# Editing a Nanobody Against a Tdi1 Immunity Protein

The surface this nanobody covers combines a helical stretch rich in charged side chains with neighboring strands and loops that expose several hydrophobic ones. It belongs to a *Saccharopolyspora* protein containing the C-terminal domain of the T6SS immunity protein Tdi1.

Target sequence: MFEQFLDAYRLTATDGGQEVLDSVHPVLAPLFSQLGGSTFDDGLYRVHTPASAAVIDGFVVDAFPELDGRVACFGFDWLGQQWAIDTGSGSPGDPHVLLINPNTAEVSPFPIAFSRFHDEVFVDIKDLGERHLGEWAAEYPGQLPLAFDECVGNRIPIFAGGADSFENMSKQDVRVLWGTHSQILAQLR

Starting nanobody: QVKLEESGGGSVQTGGSLRLTCAASGRTLDIFMTGWFRQAPGKEREFVSGILPKGRTSGYADSVKGRFTISRDNAKNTVDLQMNSLKPEDTAIYYCAAIVRLMWSETPEGYDYWGQGTQVTVSS

Modelled complex:
């Protein structure tokens, strides 16, 4: 399920975050059991813990109420974008994946089953993500590695008129980014 | 920041073959998905096929499956559409398009950059 992904991505840190009694969607259990709290490539990609996913799921539903009851986040990138299963897509035992962007407010479905996603899609996109992160890190040296709860997000969200530029980005807590941007988006509705 | 140019269009008889080429320039490493679309007279622009940066095909429209093959040459920054067993129904303007963000799309609205198009005409 993760063999090709683990060959391509470098484990750089593990956050042994506290286990939560909340239910985990059965599809995500192998990922969280094996890789929960892992940081890859200095913060390029993080796998959620059950606890961190539960917090972010709340913000995602606040921002996108149409996803209520359908979404379960499992990981996030250096920009704070969330990778989530969509339980209303694909097959019941192997749903498709969403990319959810807190800066642009875009929800992008990927028609690839979760069981194949890490080995097929994440392997395909690693070089694109590394180059983008690398360009930011070259402009703002000394900022890597990102801690588990850190991301680089827009100061002013793109959906609210923020510029698409490195000057409009800052390293911040992923929960602060999502909490702030989800509140702004909810108020604009 | 990405420029796309199609070539290889023209006229061919039913059953013939053509190879279209989409040449990309500019910030080509930003491209997540390259797609071919076509627009027949009086019809909406429709998805034909797409390809990811490492050569994985996203799929084919049902009307072209088994006849068309998409491929990529990263050394030349080109994406080709090999069209075999052409039919009069394949007559259209063919467009190359690119997505430069992490988005999977088979609709024109999802694509950020477009070529000018190349005419393919299949006579009976």
């Amino acid at each position: 399920m993760f063999e090709q992904f683990l060959d391509a991505y470098r484990l750089t840190a593990t956050d042994g975050g506290q286990e939560v009694l909340d239910s985990v969607h059965p599809v995500l259990a192998p990922l969280f059991s094996q890789l929960g709290g892992s940081t890859f490539d200095d913060g390029l990609y993080r796998v959620h813990t059950p606890a961190s996913a539960a917090v972010i799921d709340g913000f995602v539903v606040d921002a996108f109420p149409e996803l209520d009851g359908r979404v379960a986040c499992f990981g996030f990138d250096w920009l704070g974008q969330q990778w989530a299963i969509d339980t209303g897509s694909g097959s019941p035992g192997d749903p498709h994946v969403l990319l959810i962007n807190p800066n642009t407010a875009e929800v992008s479905p990927f028609p690839i089953a979760f069981s194949r996603f890490h080995d097929e899609v994440f392997v395909d996109i690693k070089d694109l993500g590394e180059r983008h992160l690398g360009e930011w890190a070259a402009e703002y040296p000394g900022q890597l590695p990102l801690a588990f709860d850190e991301c680089v997000g827009n100061r002013i969200p793109i959906f609210a008129g923020g510029a698409d530029s490195f000057e409009n980005m800052s390293k911040q807590d992923v929960r602060v980014l999502w909490g702030t941007h989800s509140q702004i988006l909810a108020q604009l509705r | 920041q990405v420029k796309l140019e199609e070539s290889g269009g023209g006229s061919v008889q039913t059953g013939g073959s053509l190879r279209l080429t989409c040449a990309a320039s500019g910030r080509t490493l930003d491209i997540f998905m390259t797609g071919w679309f076509r627009q027949a007279p009086g019809k909406e622009r429709e998805f034909v096929s797409g390809i990811l940066p490492k050569g994985r095909t996203s799929g084919y429209a049902d009307s072209v499956k088994g006849r068309f093959t998409i491929s990529r040459d990263n050394a030349k920054n080109t994406v080709d559409l090999q069209m075999n067993s052409l039919k009069p129904e394949d007559t259209a303007i063919y467009y190359c398009a690119a997505i430069v963000r992490l988005m999977w799309s088979e609709t024109p609205e999802g694509y950020d950059y477009w070529g000018q198009g190349t005419q393919v005409t299949v006579s009976s």

Residues are numbered sequentially along each chain, without an antibody numbering scheme. All structures and effects are computed, not measured, and come from comparing predicted interfaces.

At the start, all three of the binder's complementarity-determining regions (CDRs) reach the target. Each variant edits the binder and is compared with the baseline, the best design so far.

## 1. Arg101His and Leu102Met

With Arg101His and Leu102Met in CDR3, computed binding goes down sharply. In the baseline, Arg101 only grazes target Glu106, while Leu102 rests against target Leu99 and Ile125. The variant cannot be placed reliably on the target. Losing positive charge or reshaping a hydrophobic contact could each be responsible.

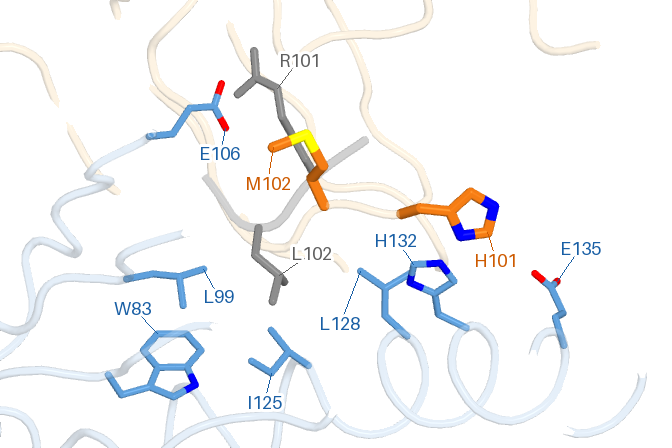
Arg101His and Leu102Met, with old side chains in gray, new ones in orange and target residues, including Leu99, Glu106 and Ile125, in blue. The close-ups each come from a single predicted structure, whose polar contacts are dashed; the description keeps to bonds found in a majority of the models.

## 2. Arg27Asn and Met103Leu

The variant carrying Arg27Asn in CDR1 and Met103Leu in CDR3 is predicted to bind worse. Neutral Asn27 gives up a salt bridge to target Glu135, and Leu103 meets target Leu99 where methionine only skimmed the surface. The binder shifts, gaining CDR2 contacts but losing CDR1 contacts with target Arg131 and Phe110. The losses apparently outweigh the gains.

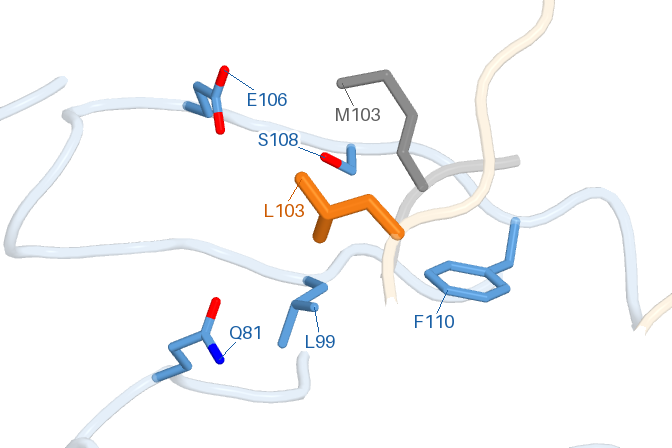
Met103Leu beside target Leu99, Glu106, Ser108 and Phe110.

## 3. Trp104Ile

Trp104Ile, in CDR3, is predicted to be severely damaging. Tryptophan lies across target Phe110, Pro111 and Ile112, whereas the isoleucine variant has no dependable binding orientation. A short, branched side chain probably cannot cover this nonpolar patch as the broad indole ring does.

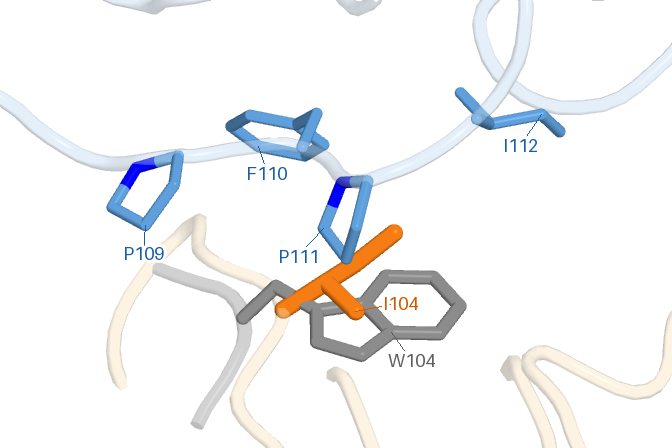
Trp104Ile with target Pro109, Phe110, Pro111 and Ile112.

## 4. Leu29Phe

Leu29Phe, in CDR1, is predicted to be tolerated, leaving computed binding about the same. Both side chains lean on target Arg131, so the larger ring seems to find nothing extra. The baseline keeps Leu29.

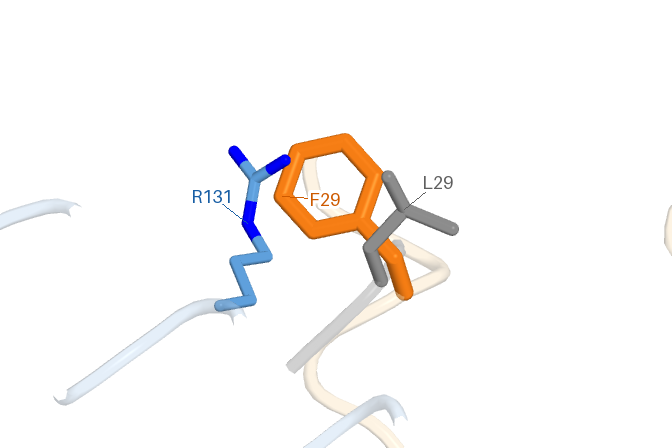
Leu29Phe next to target Arg131.

## 5. Leu29Met and Leu52Tyr

Combining Leu29Met in CDR1 with Leu52Tyr in CDR2 sends computed binding far down. The leucines contact target Arg131 and Asp124, respectively, and without them the binder's placement becomes uncertain. Since position 29 accepts phenylalanine, the bulky tyrosine at 52 is the likelier cause, although it is not tested alone.

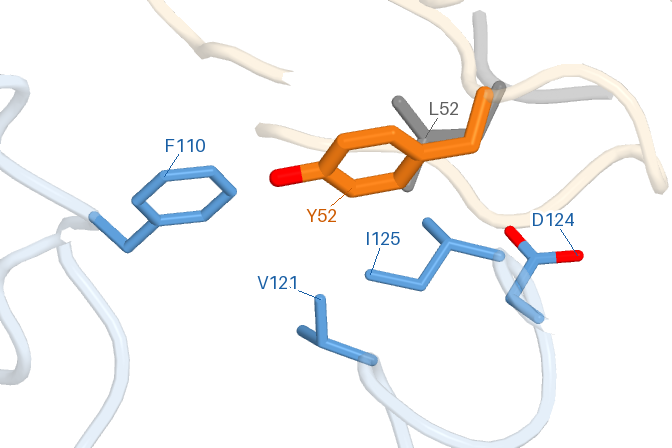
Leu52Tyr among target Phe110, Val121, Asp124 and Ile125.

## 6. Trp104Leu

With Trp104Leu, the nanobody is predicted to bind much worse. No trustworthy arrangement replaces the tryptophan's fit against target Phe110, Pro111 and Ile112. Leucine branches differently from isoleucine yet fares similarly, suggesting that hydrophobicity alone is insufficient here.

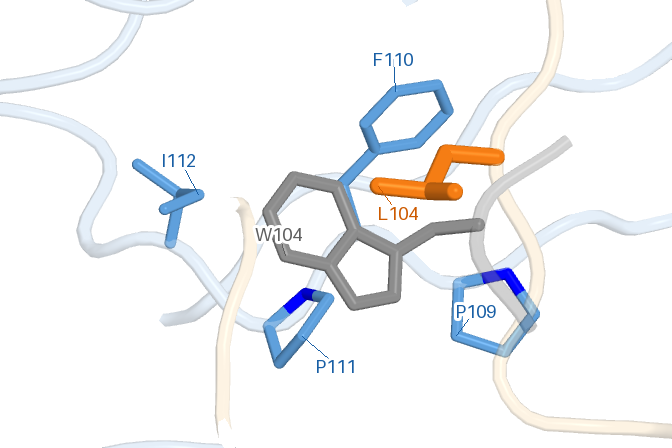
Trp104Leu beside target Pro109 through Ile112.

## 7. Trp104Phe

Trp104Phe makes computed binding go down steeply. The phenyl ring still touches target Phe110 and Pro111, and trades target Ile112 for Pro109. An aromatic face may be enough to orient the binder. These similar contacts do not explain so large a penalty, though the smaller ring plausibly buries less surface.

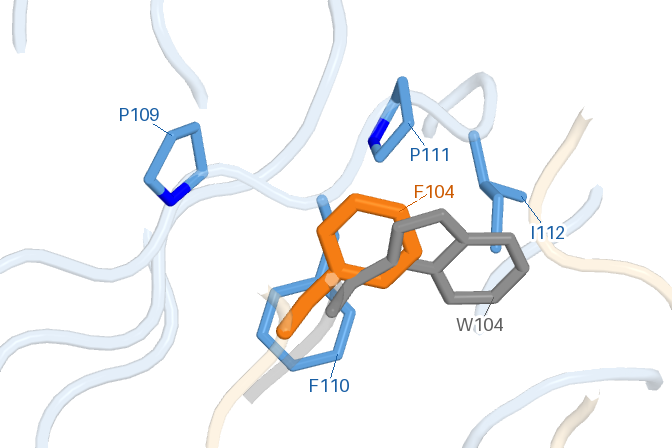
Trp104Phe near target Pro109, Phe110, Pro111 and Ile112.

## 8. Arg101Tyr

The CDR3 edit Arg101Tyr is predicted to be highly damaging. Arginine makes only glancing contact with target Glu106, yet the tyrosine variant yields no reliable complex. That faint contact hardly explains the result; longer-range charge attraction or a poor fit of the rigid ring may matter.

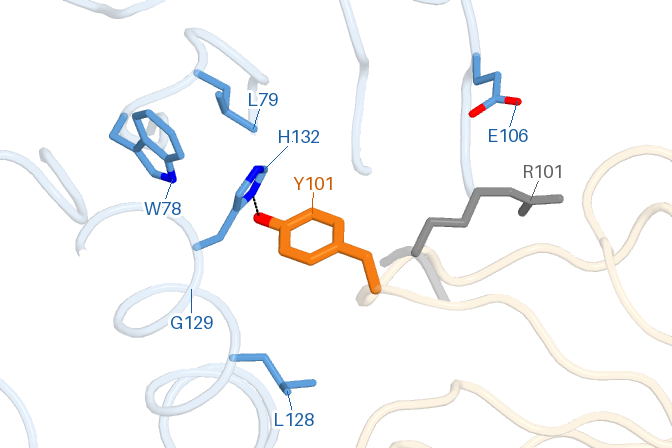
Arg101Tyr with target Trp78, Leu79, Glu106 and His132.

## 9. Ile31Phe and Pro53Tyr

With Ile31Phe in CDR1 and Pro53Tyr in CDR2, computed binding goes up. Ile31 brushes target Leu128, while Phe31 has no lasting partner. Tyr53 lies against target Asp127 and Leu128, where proline made no steady contact.

Binder Leu52 also gains target Phe110 and Val121, although salt bridges to target Glu120 and Glu135 disappear. Fuller packing by CDR2 is a reasonable explanation, but an indirect role for Phe31 remains possible. Both edits enter the baseline.

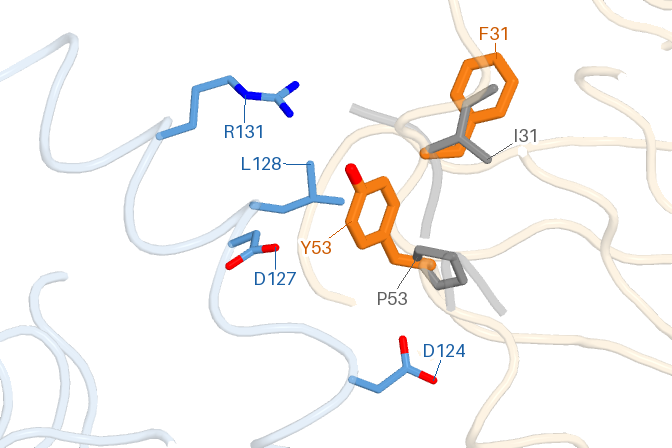
Ile31Phe and Pro53Tyr with target Asp124, Asp127, Leu128 and Arg131.

## 10. Thr57Ser and Trp104Tyr

Pairing Thr57Ser in CDR2 with Trp104Tyr in CDR3 gives a variant predicted to bind far worse. Serine lacks threonine's methyl group and loses its close fit with target Ile112 and Val121. Tyr104 stays against target Phe110 and Pro111 but lacks the backbone hydrogen bond that Trp104 now makes to target Ser108. Either loss could contribute.

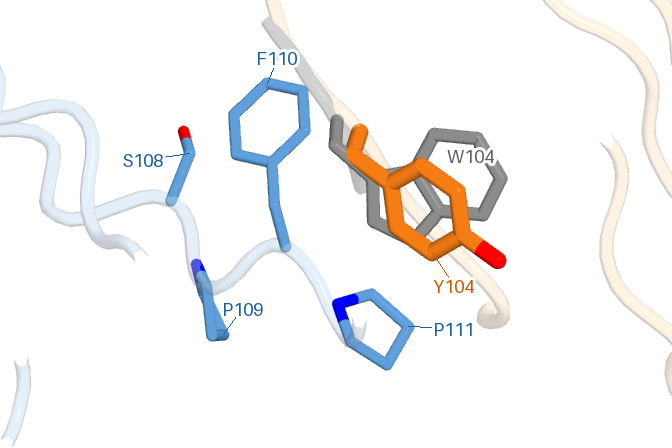
Trp104Tyr alongside target Ser108 through Pro111.

## 11. Leu102Tyr

Leu102Tyr, in CDR3, is predicted to be advantageous. In the current baseline, leucine contacts target Trp83 and Leu99. Tyrosine instead lies against target Ile125 and Leu128 and hydrogen-bonds to the backbone of target Gly129, while binder Trp104 gains target Pro109. A nonpolar ring with a polar tip appears well suited to this helical site. Tyr102 is carried forward.

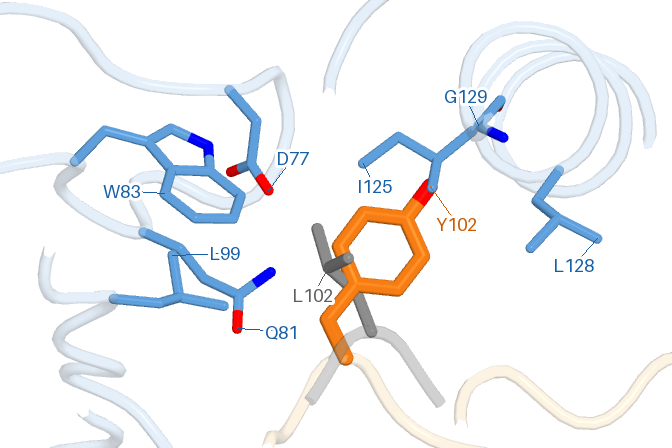
Leu102Tyr among target Trp83, Leu99, Ile125, Leu128 and Gly129.

## 12. Asp30Tyr and Tyr53Phe

After Asp30Tyr in CDR1 and Tyr53Phe in CDR2, computed binding goes down greatly. Asp30 forms a salt bridge with target Arg131, and Tyr53 a hydrogen bond with target Asp127. The edits remove a charge and a hydroxyl, and the binder's position becomes doubtful. Polar pairing probably matters here, but the two effects cannot be separated.

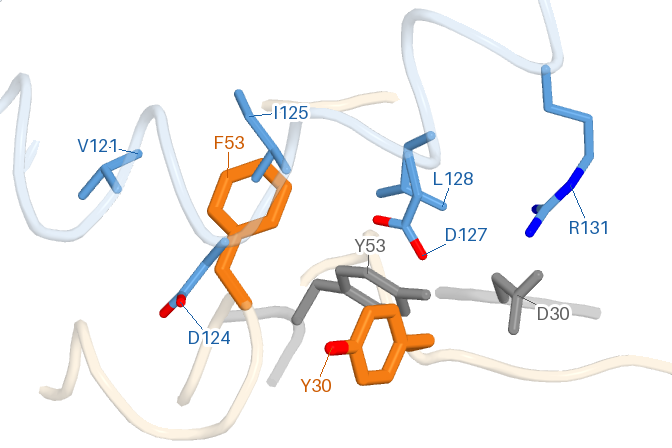
Asp30Tyr and Tyr53Phe, superimposed on the baseline's pose, near target Asp127, Leu128 and Arg131.

## 13. Lys54Asn and Arg56Phe

Together, the CDR2 edits Lys54Asn and Arg56Phe are predicted to be very damaging. Lys54 forms a salt bridge with target Asp127, as Arg56 does with target Asp124. Arg56 also hydrogen-bonds to the target backbone at Asp119 and Glu120. The variant has no convincing placement, plausibly because two positive charges facing an acidic surface are gone.

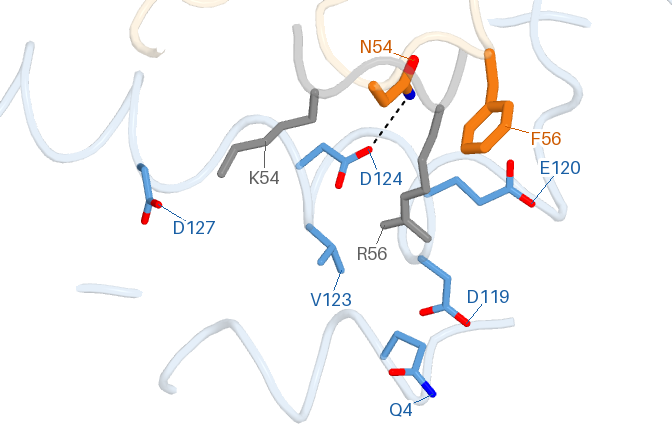
Lys54Asn and Arg56Phe with target Asp119, Glu120, Asp124 and Asp127.

## 14. Arg101Asp and Tyr102Leu

A nanobody with Arg101Asp and Tyr102Leu in CDR3 is predicted to bind much worse. Arg101 now forms a salt bridge with target Glu106, whereas aspartate brings a like charge and makes no stable contact. Leu102 returns to target Trp83 and Leu99, giving up the hydrogen bond to target Gly129. Undoing variant 11 probably explains part of the decline, and the charge reversal may add to it.

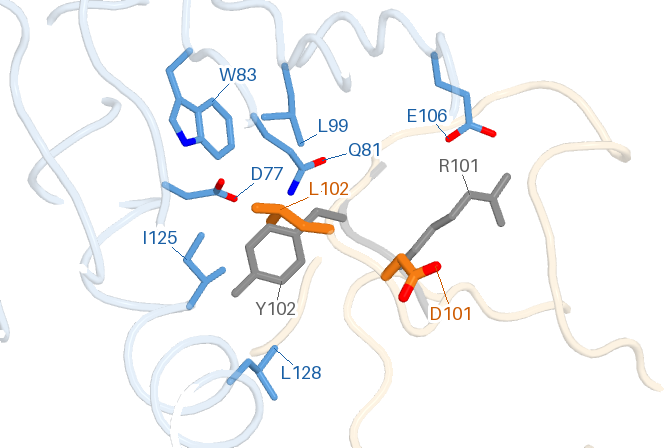
Arg101Asp and Tyr102Leu near target Trp83, Leu99, Glu106 and Ile125.

## 15. Arg56Asp

Arg56Asp, in CDR2, drives computed binding far down. Arginine's salt bridge to target Asp124 and its hydrogen bonds to the target backbone give way to a marginal contact with that same aspartate. The short, negative side chain likely lacks the reach and is repelled by the acidic surface.

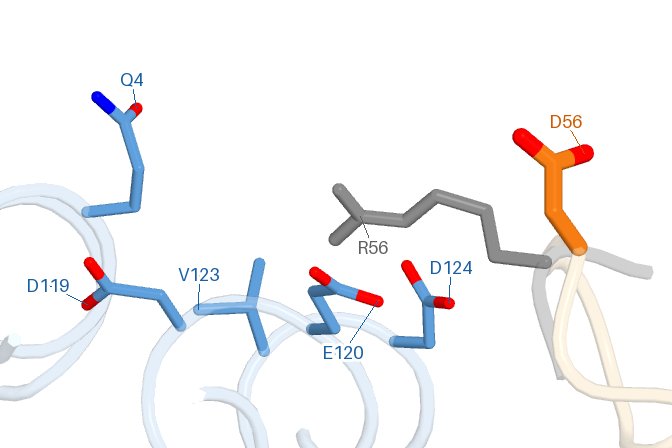
Arg56Asp beside target Asp119, Glu120, Val123 and Asp124.

## 16. Tyr53Ser

Tyr53Ser, in CDR2, is predicted to be strongly damaging. Serine hydrogen-bonds with target Asp124, but the ring's contacts with target Asp127 and Leu128 vanish, and binder Leu52 loses target Phe110 and Val121. New hydrogen bonds apparently do not repay the lost packing, perhaps because polar groups must shed water to form them.

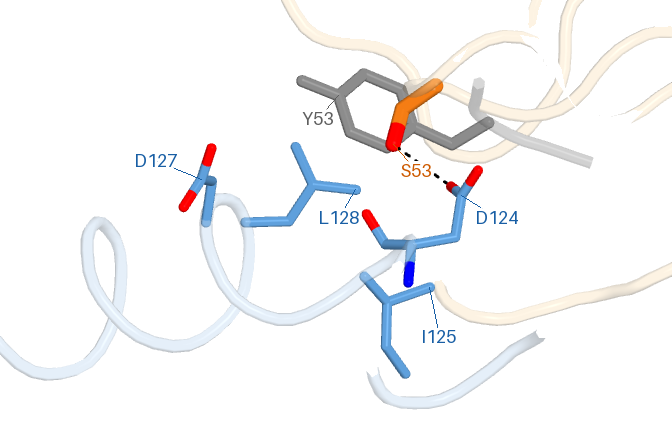
Tyr53Ser with target Asp124, Ile125, Asp127 and Leu128.

## 17. Tyr53Asp and Thr57Phe

With Tyr53Asp and Thr57Phe in CDR2, the variant is predicted to bind better. Asp53 keeps contact with target Leu128 but loses the hydrogen bond to target Asp127. Phe57 spans target Pro111, Ile112 and Val121, whereas threonine rests only on the valine. Both new residues make backbone hydrogen bonds to target Asp124.

As in variant 16, the ring at 53 is removed, but here a new ring at 57 may supply compensating packing. Neither edit is tested alone, and both are kept.

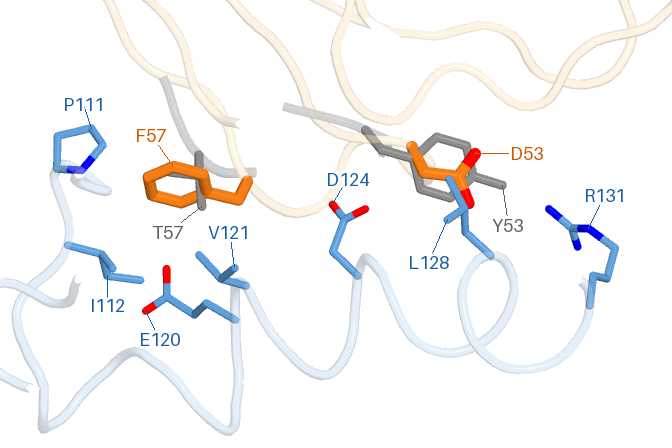
Tyr53Asp and Thr57Phe among target Pro111, Ile112, Val121, Asp124 and Leu128.

## What the target wants from a binder

Variant 17 is the best design overall and is predicted to bind far better than the start, with a confidently modelled interface. Its net edits are Ile31Phe, Pro53Asp, Thr57Phe and Leu102Tyr.

Final nanobody: QVKLEESGGGSVQTGGSLRLTCAASGRTLDFFMTGWFRQAPGKEREFVSGILDKGRFSGYADSVKGRFTISRDNAKNTVDLQMNSLKPEDTAIYYCAAIVRYMWSETPEGYDYWGQGTQVTVSS

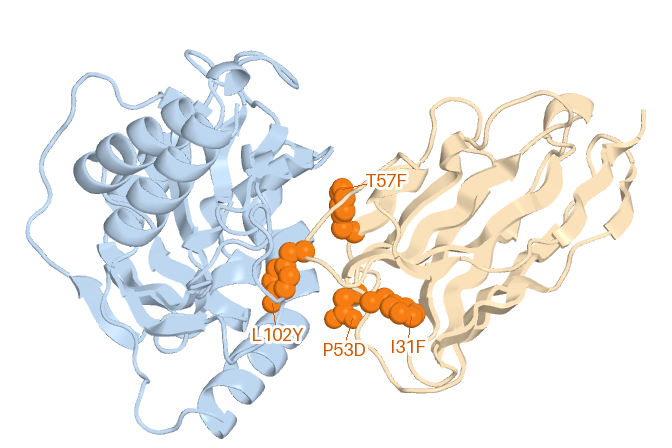
The whole final complex, with the target in pale blue, the binder in pale orange and side chains that differ from the start as orange spheres.

The predictions favor aromatic side chains over the target's nonpolar patches. Binder Trp104 covers target Phe110 and Pro111, and no replacement tried matches it. Tyrosine is preferred to leucine at 102, where it finally contacts target Leu79, Gln81 and Leu128 and hydrogen-bonds to target His132. Phe57 is favored in combination with Asp53, while the binder's unchanged Phe32 and Leu52 add further packing.

Around these patches, the predictions favor complementary polar groups. The binder's backbone from 53 to 57 hydrogen-bonds to target Asp124, with positive Lys54 and Arg56 facing the acidic helical surface. Binder Arg101 pairs with target Glu106, and binder Asp30 with target Arg131.

The predictions argue against shrinking Trp104, making position 56 acidic, replacing Arg101, or removing the ring at 53 without adding packing elsewhere. Tyrosine at 30 or 52 also looks unpromising, although each appears only alongside another edit.